The target is a DUF86 domain-containing protein from Halanaerobium: MVDAEVVRNKLEHLEEYINDLEEYQDLSLERLAGDKVLFRYLERTIHLAVDSVLNIGSHIISDERLGNPKVNSEIIEILAENHIIKENVESYIKMAKFRNVIVHDYAEIDPEILLMIIKENVIDLKVIFRWYMEYID

The starting binder is a nanobody (VHH): EVQLVESGGGLVQPGRSLTLSCAASGFTVSNYIMGWYRQAPGKQRELVAAIFSRMTIYADSVKGRFTISRDNAKNSIYLQMNSLRPEDTALYYCARIDPWLGGEAYYYWGQGTQVTVSS

Predicted complex (target, then binder):
Amino acid sequence: MVDAEVVRNKLEHLEEYINDLEEYQDLSLERLAGDKVLFRYLERTIHLAVDSVLNIGSHIISDERLGNPKVNSEIIEILAENHIIKENVESYIKMAKFRNVIVHDYAEIDPEILLMIIKENVIDLKVIFRWYMEYID
Amino acid sequence: EVQLVESGGGLVQPGRSLTLSCAASGFTVSNYIMGWYRQAPGKQRELVAAIFSRMTIYADSVKGRFTISRDNAKNSIYLQMNSLRPEDTALYYCARIDPWLGGEAYYYWGQGTQVTVSS
């Protein structure tokens, strides 16, 4: 059985990261590319948000005994099979793979890619945040 | 098979306009972020413009002069380039962009179309 209080505490951190990213919806490419402190802050915040999505998902899978994921993308697949992720499953699989590439590749993300995530893909984080909230209520 | 085919480049005088086209096949352009990049001799490839759901991004050097657009019925994107300057001279690439995919898979590139702005 899922411990709703544990998951709710994890969701508070995810919400904080989402709110932090949303403050930068009007950010220009020039500002992001020219401000290394801001760039690294936002890059780290996206990592923390994606890690949080995967960690919450893994926690639910473990507590509900829904499967035994061996890689991050399998977390997403199991959540989709159990109707926790309700649509756009491919986008969340890509999100899980993105996390692996950045951690293991050590390459800096291109500023325009980071900006695109902030402007276009933060909605993916908000949607799964709502699905997790609904699941524990 | 994914393909991106650029067209519309050429030699133009400063101050004139060009429209670049990119026809996509093997995927639906509205499901992806699509963009125009350019590479001048001796320089790195740089973003010119990108279009997604409800938003566009422009490099500061082209704001107010260039417009990216999408035609879902033709599975194509366009770049309207007005008030062209010699510094806009470059090989222009159409790109499919997937921010979550990571690594080299962030970009799928076309072959490019040359734009030369010269007296």
């Amino acid at each position: 059985m899922v411990d709703a209080e544990v998951v709710r505490n994890k969701l508070e951190h995810l919400e904080e990261y989402i709110n932090d990213l949303e403050e930068y919806q009007d950010l220009s490419l020039e500002r992001l590319a020219g401000d290394k402190v801001l760039f690294r802050y936002l890059e780290r915040t996206i990592h923390l948000a994606v890690d949080s999505v995967l960690n919450i998902g893994s926690h639910i899978i473990s507590d509900e005994r829904l499967g035994n994921p061996k890689v991050n993308s399998e977390i997403i697949e199991i959540l989709a099979e159990n109707h926790i992720i309700k649509e756009n499953v491919e986008s969340y699989i890509k999100m899980a793979k993105f996390r692996n590439v950045i951690v293991h590749d050590y390459a800096e993300i291109d500023p325009e890619i980071l900006l695109m995530i902030i402007k276009e893909n933060v909605i993916d984080l908000k949607v799964i945040f709502r699905w997790y909230m609904e699941y524990i209520d | 098979e994914v393909q991106l085919v650029e067209s519309g480049g050429g030699l133009v005088q400063p101050g004139r306009s060009l429209t670049l086209s990119c026809a996509a096949s093997g995927f639906t352009v509205s499901n992806y972020i699509m963009g125009w990049y350019r590479q001048a001799p001796g320089k790195q490839r740089e973003l010119v413009a990108a279009i997604f759901s409800r938003m566009t991004i422009y490099a500061d050097s082209v704001k107010g002069r260039f417009t990216i657009s999408r035609d879902n019925a033709k599975n194509s994107i366009y770049l309207q380039m007005n008030s062209l300057r010699p510094e806009d001279t470059a090989l222009y690439y159409c790109a499919r962009i997937d921010p979550w995919l990571g690594g080299e898979a962030y970009y799928y590139w076309g072959q490019g179309t040359q734009v030369t702005v010269s007296s």

The site is mostly helical. Hydrophobic target residues, including Phe98, Ile113, Met116 and Ile117, lie among charged ones such as Lys94, Asp110, Glu112, Lys119 and Glu120. The nanobody meets them with its three CDR loops and part of its framework. Numbering runs sequentially along each chain, with no antibody scheme.

Nothing here comes from an assay; every structure and every effect on binding is a model's prediction. Each candidate is made from the working design, the best so far, and compared with it.

What happens when Met55Tyr, Trp100Tyr and Tyr106Lys come together? In CDR2, Met55 touches target Lys119. In CDR3, Tyr106 rests on target Phe98 and Ile113, while Trp100 sits among target Val50, Lys94, Met95, Phe98, Ile117 and Asn121, hydrogen bonding to Asp124 and the Phe98 backbone.

Prediction: The candidate is expected to be a much weaker binder. The model cannot place it reliably, and no single mutation can be blamed.

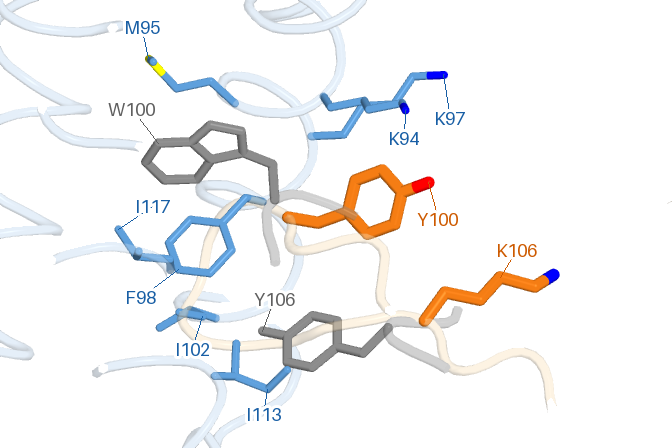
Trp100Tyr and Tyr106Lys are overlaid on the earlier pose near target Lys94, Phe98 and Ile113, with old side chains gray, new ones orange and target residues blue. These views use one predicted model apiece and draw its polar contacts as dashes; the text goes by what most predictions agree on, which may be fewer bonds.

What about Trp100Thr alone, which puts a small polar side chain where the indole spans target Met95, Phe98 and Ile117?

Prediction: The predicted effect is negative, and the binding geometry is uncertain. Threonine is probably too short to cover this largely hydrophobic patch.

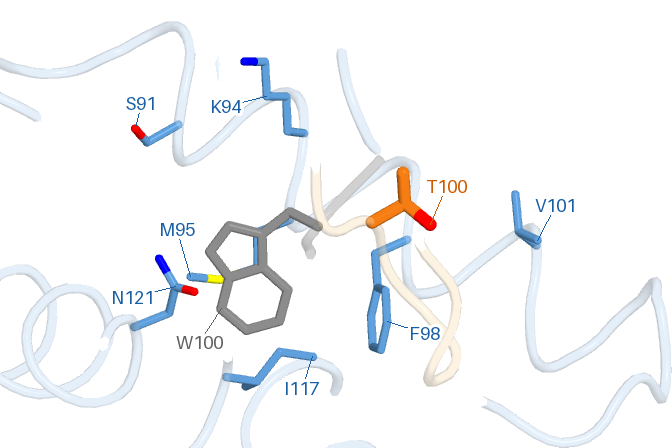
Trp100Thr is overlaid on the earlier pose beside target Met95, Phe98 and Ile117.

How does Trp100Leu fare, offering the same target residues an aliphatic side chain in place of the rings?

Prediction: It underperforms in silico, without a dependable placement. Hydrophobicity alone seems unable to replace the indole's broad, flat surface.

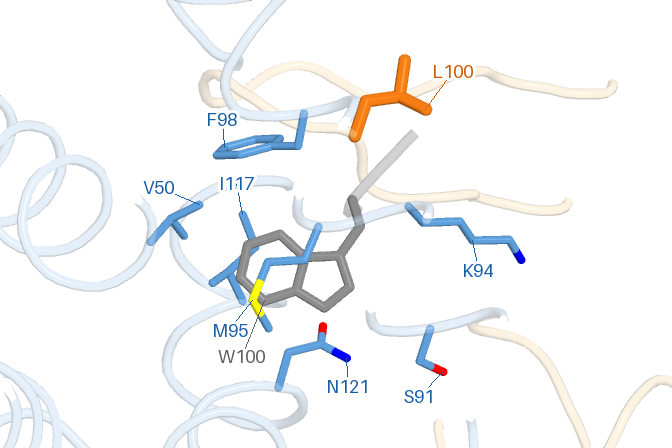
Trp100Leu is superimposed on the earlier pose among target Val50, Met95 and Phe98.

In CDR1, Ile33 lies against target Met116 and Glu120. What follows from swapping it for its isomer, Ile33Leu?

Prediction: A weaker binder is expected. Its contacts cannot be read with confidence, but isoleucine's branch near the backbone may fit here better than leucine's more distant fork.

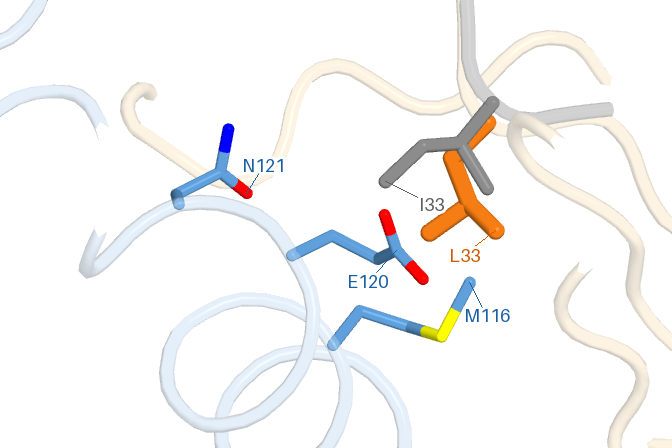
Ile33Leu appears with target Met116, Glu120 and Asn121.

What does Tyr106Ile do, replacing the ring that rests on target Phe98 and Ile113 with a branched hydrocarbon?

Prediction: The predicted effect is strongly negative. No trustworthy arrangement of the complex emerges, so it is only a guess that bulk near the backbone crowds the loop.

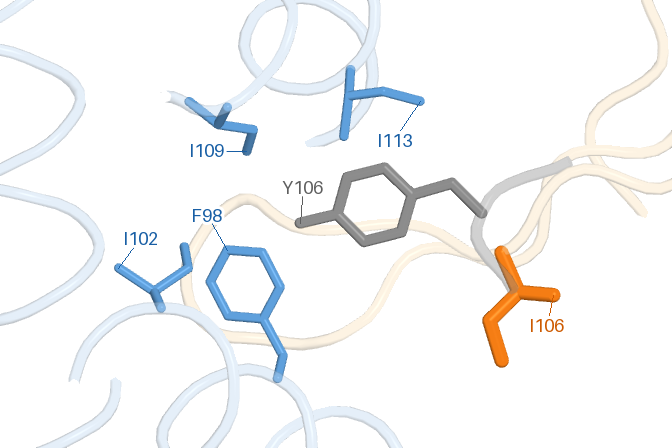
Tyr106Ile is overlaid on the earlier pose near target Phe98, Ile109 and Ile113.

And Tyr106Ala, which trades that same ring, lying on target Phe98 and Ile113, for a methyl group?

Prediction: This candidate outperforms by a wide margin in silico and becomes the working design. Ala106 only grazes target Ile113, while binder Trp100 now also reaches target Ile46. A small residue may let CDR3 settle in a way that neither tyrosine nor isoleucine allows. A side chain can touch the target and still be a burden.

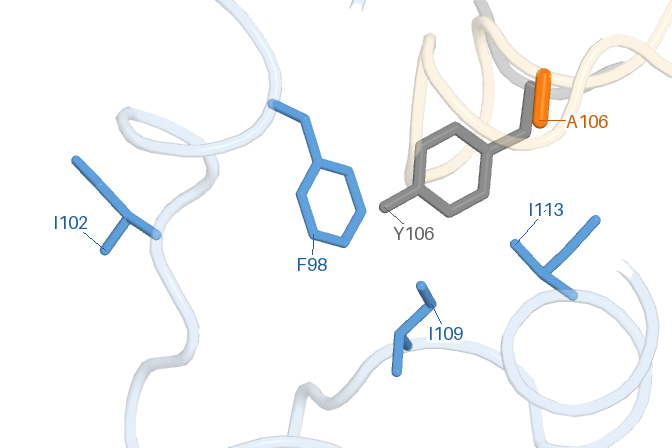
Tyr106Ala is shown beside target Phe98, Ile102, Ile109 and Ile113.

With Ala106 in place, what comes of Trp100Tyr? The tryptophan occupies the target pocket that includes Ile46, Val50 and Phe98, and hydrogen bonds to Asp124.

Prediction: Binding is expected to be much weaker, and the model finds no convincing fit. Taken with threonine and leucine, this suggests that the pocket favors the indole's full size and shape, even over another aromatic.

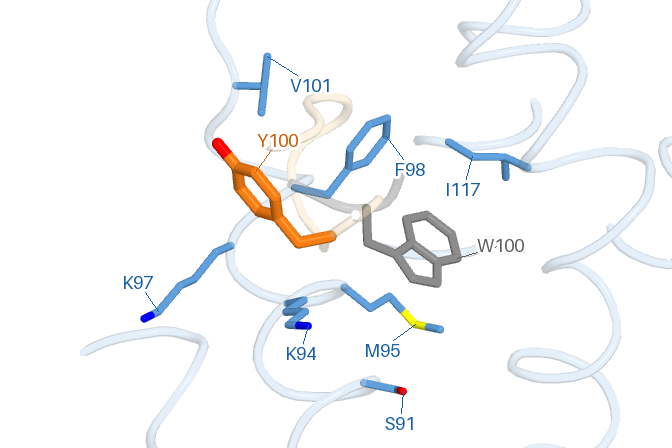
Trp100Tyr is superimposed on the earlier pose near target Lys94, Met95 and Phe98.

Tyr107, in CDR3, hydrogen bonds to target Asp110 and leans on Ile113. How does Tyr107His, a smaller polar ring, compare?

Prediction: It underperforms badly in silico. His107 holds no lasting contact with the target, although binder Phe52 gains one with target Met116. Histidine probably lacks the reach to serve both of tyrosine's partners.

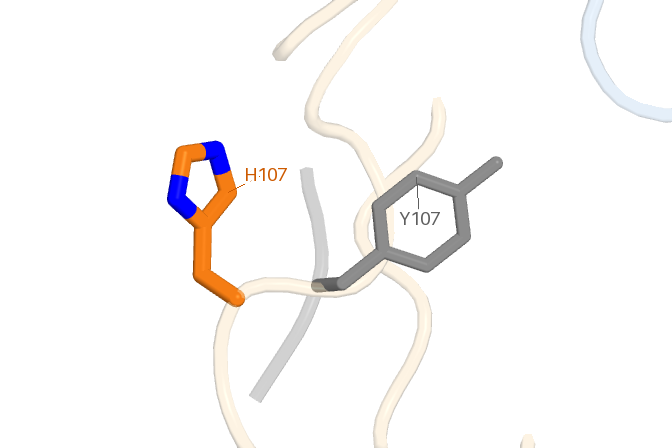
Tyr107His is shown with the old binder laid onto the new pose and no target residue near enough to draw.

What about Pro99Met, which puts a flexible chain where a CDR3 proline meets target Met116 and Ile117?

Prediction: A large negative effect is predicted, with the pose left in doubt. Proline restricts the backbone, and may thereby hold neighboring Trp100 in position.

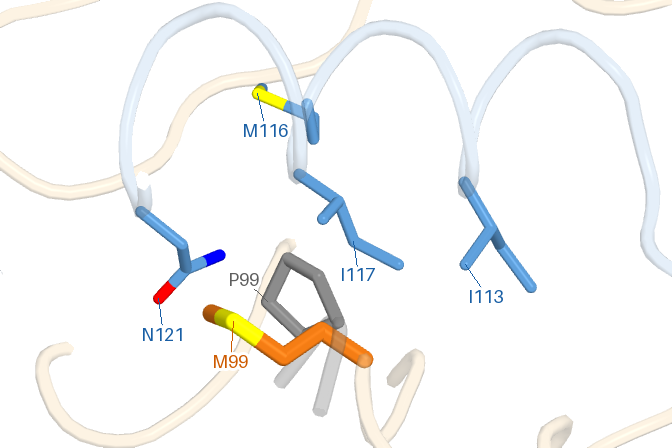
Pro99Met appears among target Ile113, Met116, Ile117 and Asn121.

What if Tyr107Asp brings a negative charge to the position that contacts target Asp110 and Ile113?

Prediction: The candidate is expected to bind far more weakly. Asp107 forms a salt bridge with target Lys94 instead, and contacts shift elsewhere: binder Ile57 gains target Met116, but framework Tyr37 loses its hydrogen bond and packing with target Glu112. The new ion pair apparently cannot repay the contacts given up.

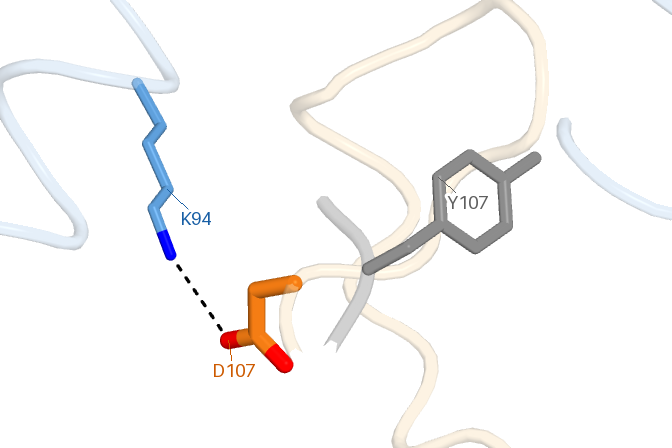
Tyr107Asp is shown with target Lys94, the old binder laid onto the new pose.

How does Ile33Met fare, with a longer, unbranched chain where isoleucine touches target Met116 and Glu120?

Prediction: In silico, it falls far short of the working design. Met33 contacts target Glu112 and Met116, while binder Ile97 loses Met116 and Trp100 loses its hydrogen bond to target Asp124. The extra length may displace neighboring contacts and, as with leucine, the missing beta branch may matter.

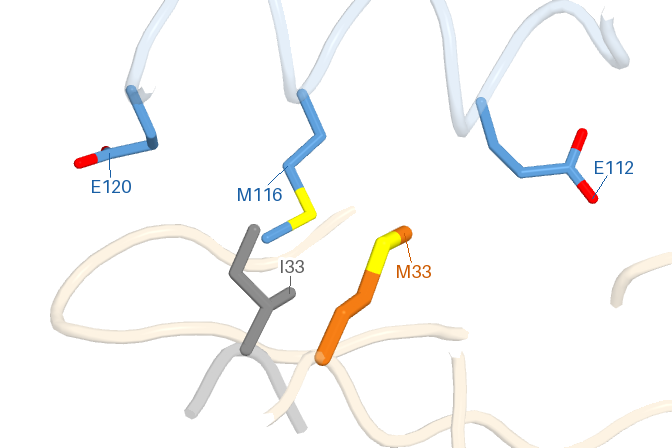
Ile33Met is drawn with target Glu112, Met116 and Glu120.

Ile97, at the start of CDR3, also presses on target Met116. What does Ile97Leu change?

Prediction: The predicted effect is negative. Leu97 still touches Met116, so the contacts do not explain the difference.

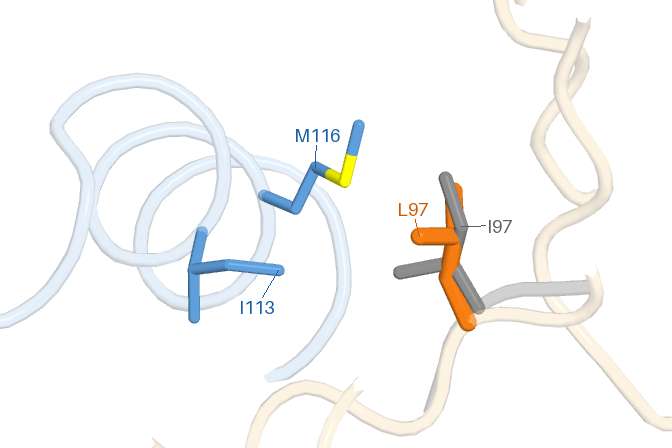
Ile97Leu is shown next to target Ile113 and Met116.

In CDR2, Phe52 lies against target Glu120. What happens with Phe52His?

Prediction: A stronger binder is expected, and His52 joins Ala106 in the working design. Histidine keeps the packing and adds a hydrogen bond to Glu120, while framework Asp60 gains a backbone hydrogen bond to target Glu30. A polar ring plausibly suits a carboxylate better than a hydrocarbon ring does.

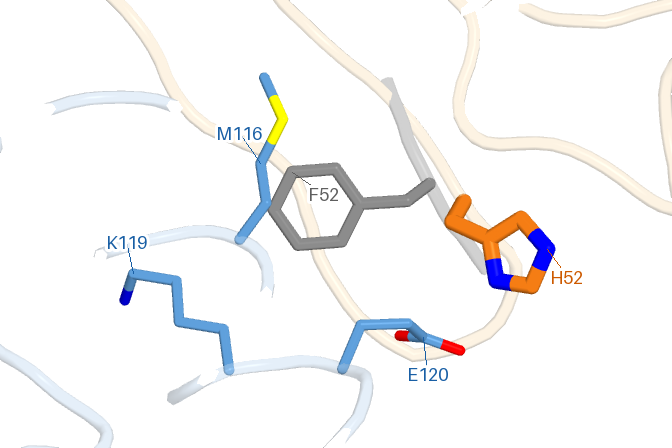
Phe52His appears beside target Met116, Lys119 and Glu120.

Nearby, binder Met55 stretches across target Lys119 and Glu120. What follows if Met55Val shortens it?

Prediction: The candidate underperforms heavily in silico. Val55 keeps both partners and adds a backbone hydrogen bond to Glu120. Elsewhere, however, binder Ile33, Pro99 and Asp60 lose interactions with target Glu120, Met116 and Glu30, respectively. Accommodating the short, branched side chain may pull the wider interface out of alignment.

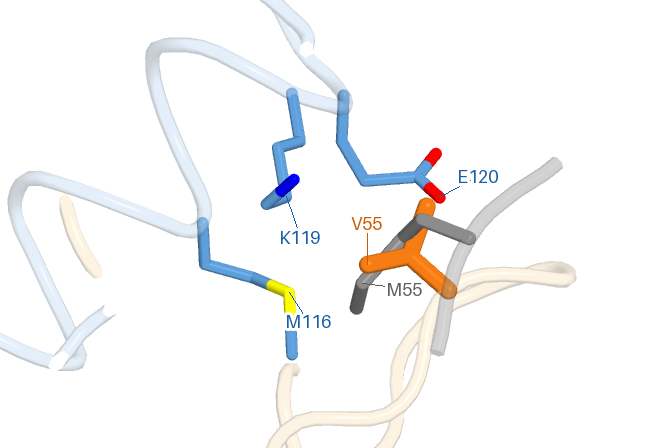
Met55Val is drawn with target Met116, Lys119 and Glu120.

Now that His52 is present, how does Ile97Leu behave, with the isoleucine still resting on target Met116?

Prediction: Weaker binding is again expected. Leucine retains the same partner, leaving no visible cause, though the repeated result suggests a preference for isoleucine's shape.

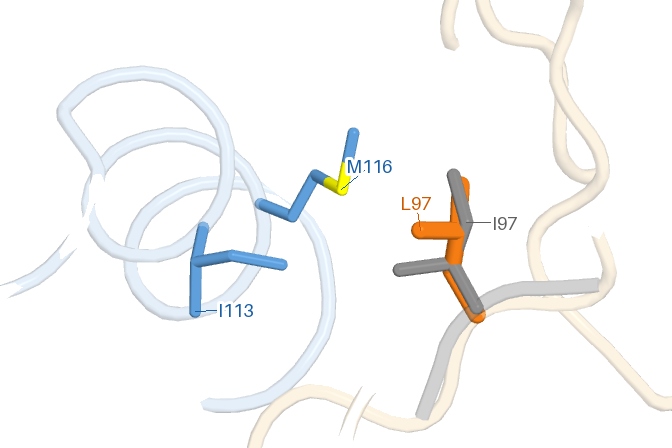
Ile97Leu appears with target Ile113 and Met116.

What do Ile33Thr, His52Gly and Met55Phe do together? All three old residues touch target Glu120, with His52 hydrogen bonding to it; Ile33 also meets target Met116, and Met55 meets Lys119.

Prediction: The predicted effect is positive, and all three mutations enter the working design. Thr33 keeps Met116, Gly52 scarcely reaches Glu120, and Phe55 covers Met116, Lys119 and Glu120. Binder Ser53 adds a backbone hydrogen bond to Glu120 and Ile57 reaches target Leu29, although Trp100 loses its bond to target Asp124. The smaller residues may make room for the phenyl ring, with Ser53 compensating for histidine's lost bond, but no mutation can take individual credit.

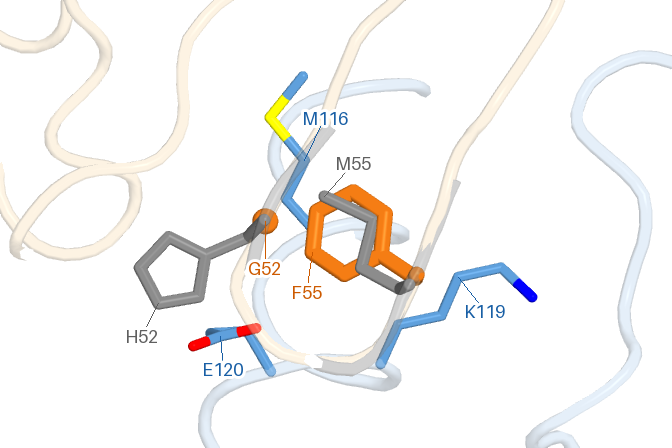
Met55Phe and His52Gly are shown against target Met116, Lys119 and Glu120.

What about combining Thr33Ile, Phe55Leu and Leu101Pro? Thr33 touches target Met116, Phe55 spans Met116, Lys119 and Glu120, and Leu101 in CDR3 leans on target Lys94.

Prediction: This combination underperforms in silico. Ile33 regains Glu120, Leu55 keeps the ring's partners and adds a backbone hydrogen bond to Glu120, and Pro101 merely brushes target Phe98. Binder Ser53 loses a hydrogen bond to Glu120, while Ile57 and Pro99 part from target Leu29 and Met116, respectively. Altered CDR2 packing or a stiffened CDR3 could be responsible; the candidate does not separate them.

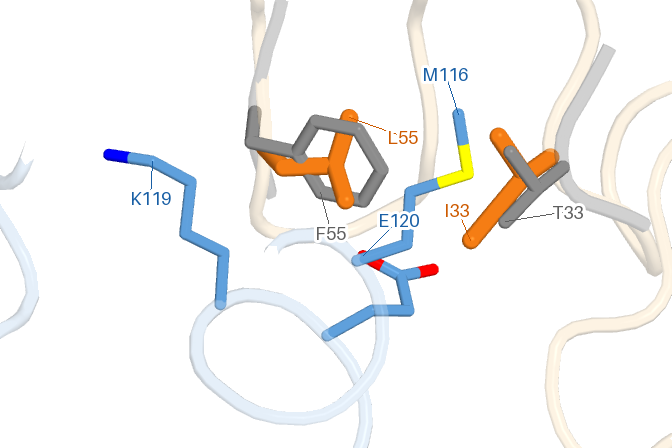
Phe55Leu and Thr33Ile are drawn with target Met116, Lys119 and Glu120.

The best design overall differs from the start by Ile33Thr, Phe52Gly, Met55Phe and Tyr106Ala. It is expected to be a much stronger binder, and its interface is modelled with confidence.

Its sequence is: EVQLVESGGGLVQPGRSLTLSCAASGFTVSNYTMGWYRQAPGKQRELVAAIGSRFTIYADSVKGRFTISRDNAKNSIYLQMNSLRPEDTALYYCARIDPWLGGEAAYYWGQGTQVTVSS

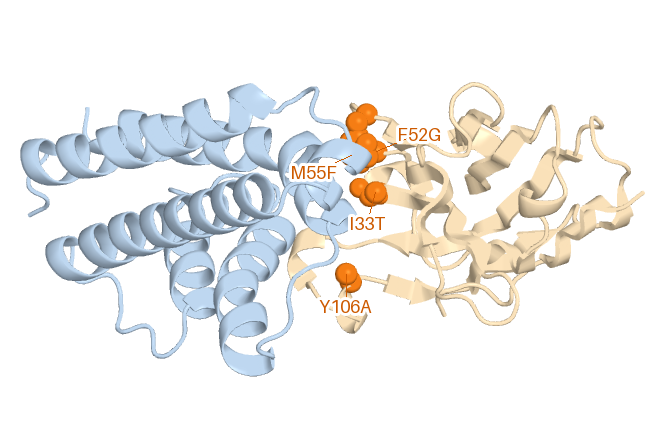
The whole final complex shows the target in pale blue, the binder in pale orange and the side chains that differ from the start as orange spheres.

What, then, does this target want from a binder? In CDR3, the predictions favor Trp100 in the pocket around target Met95, Phe98 and Ile117, supported by Pro99 and Ile97. They favor a small residue at binder position 106, and Tyr107 reaching target Asp110, Glu112 and Ile113. The modelled interface also pairs binder Asp98 with target Lys94 and binder Tyr37 with target Glu112, though no candidate varies either.

Around target Met116, Lys119 and Glu120, the predictions favor a beta-branched residue at binder position 33, a sizeable hydrophobic one at 55 and a hydrogen bond partner for the glutamate, best achieved by Thr33, Gly52, Ser53 and Phe55 as a set. They disfavor shrinking Trp100 or Tyr107, replacing Pro99 with methionine, bulk at 106, valine at 55, leucine or methionine at 33, and leucine at 97. A new hydrogen bond or salt bridge is best weighed against what the rest of the interface loses.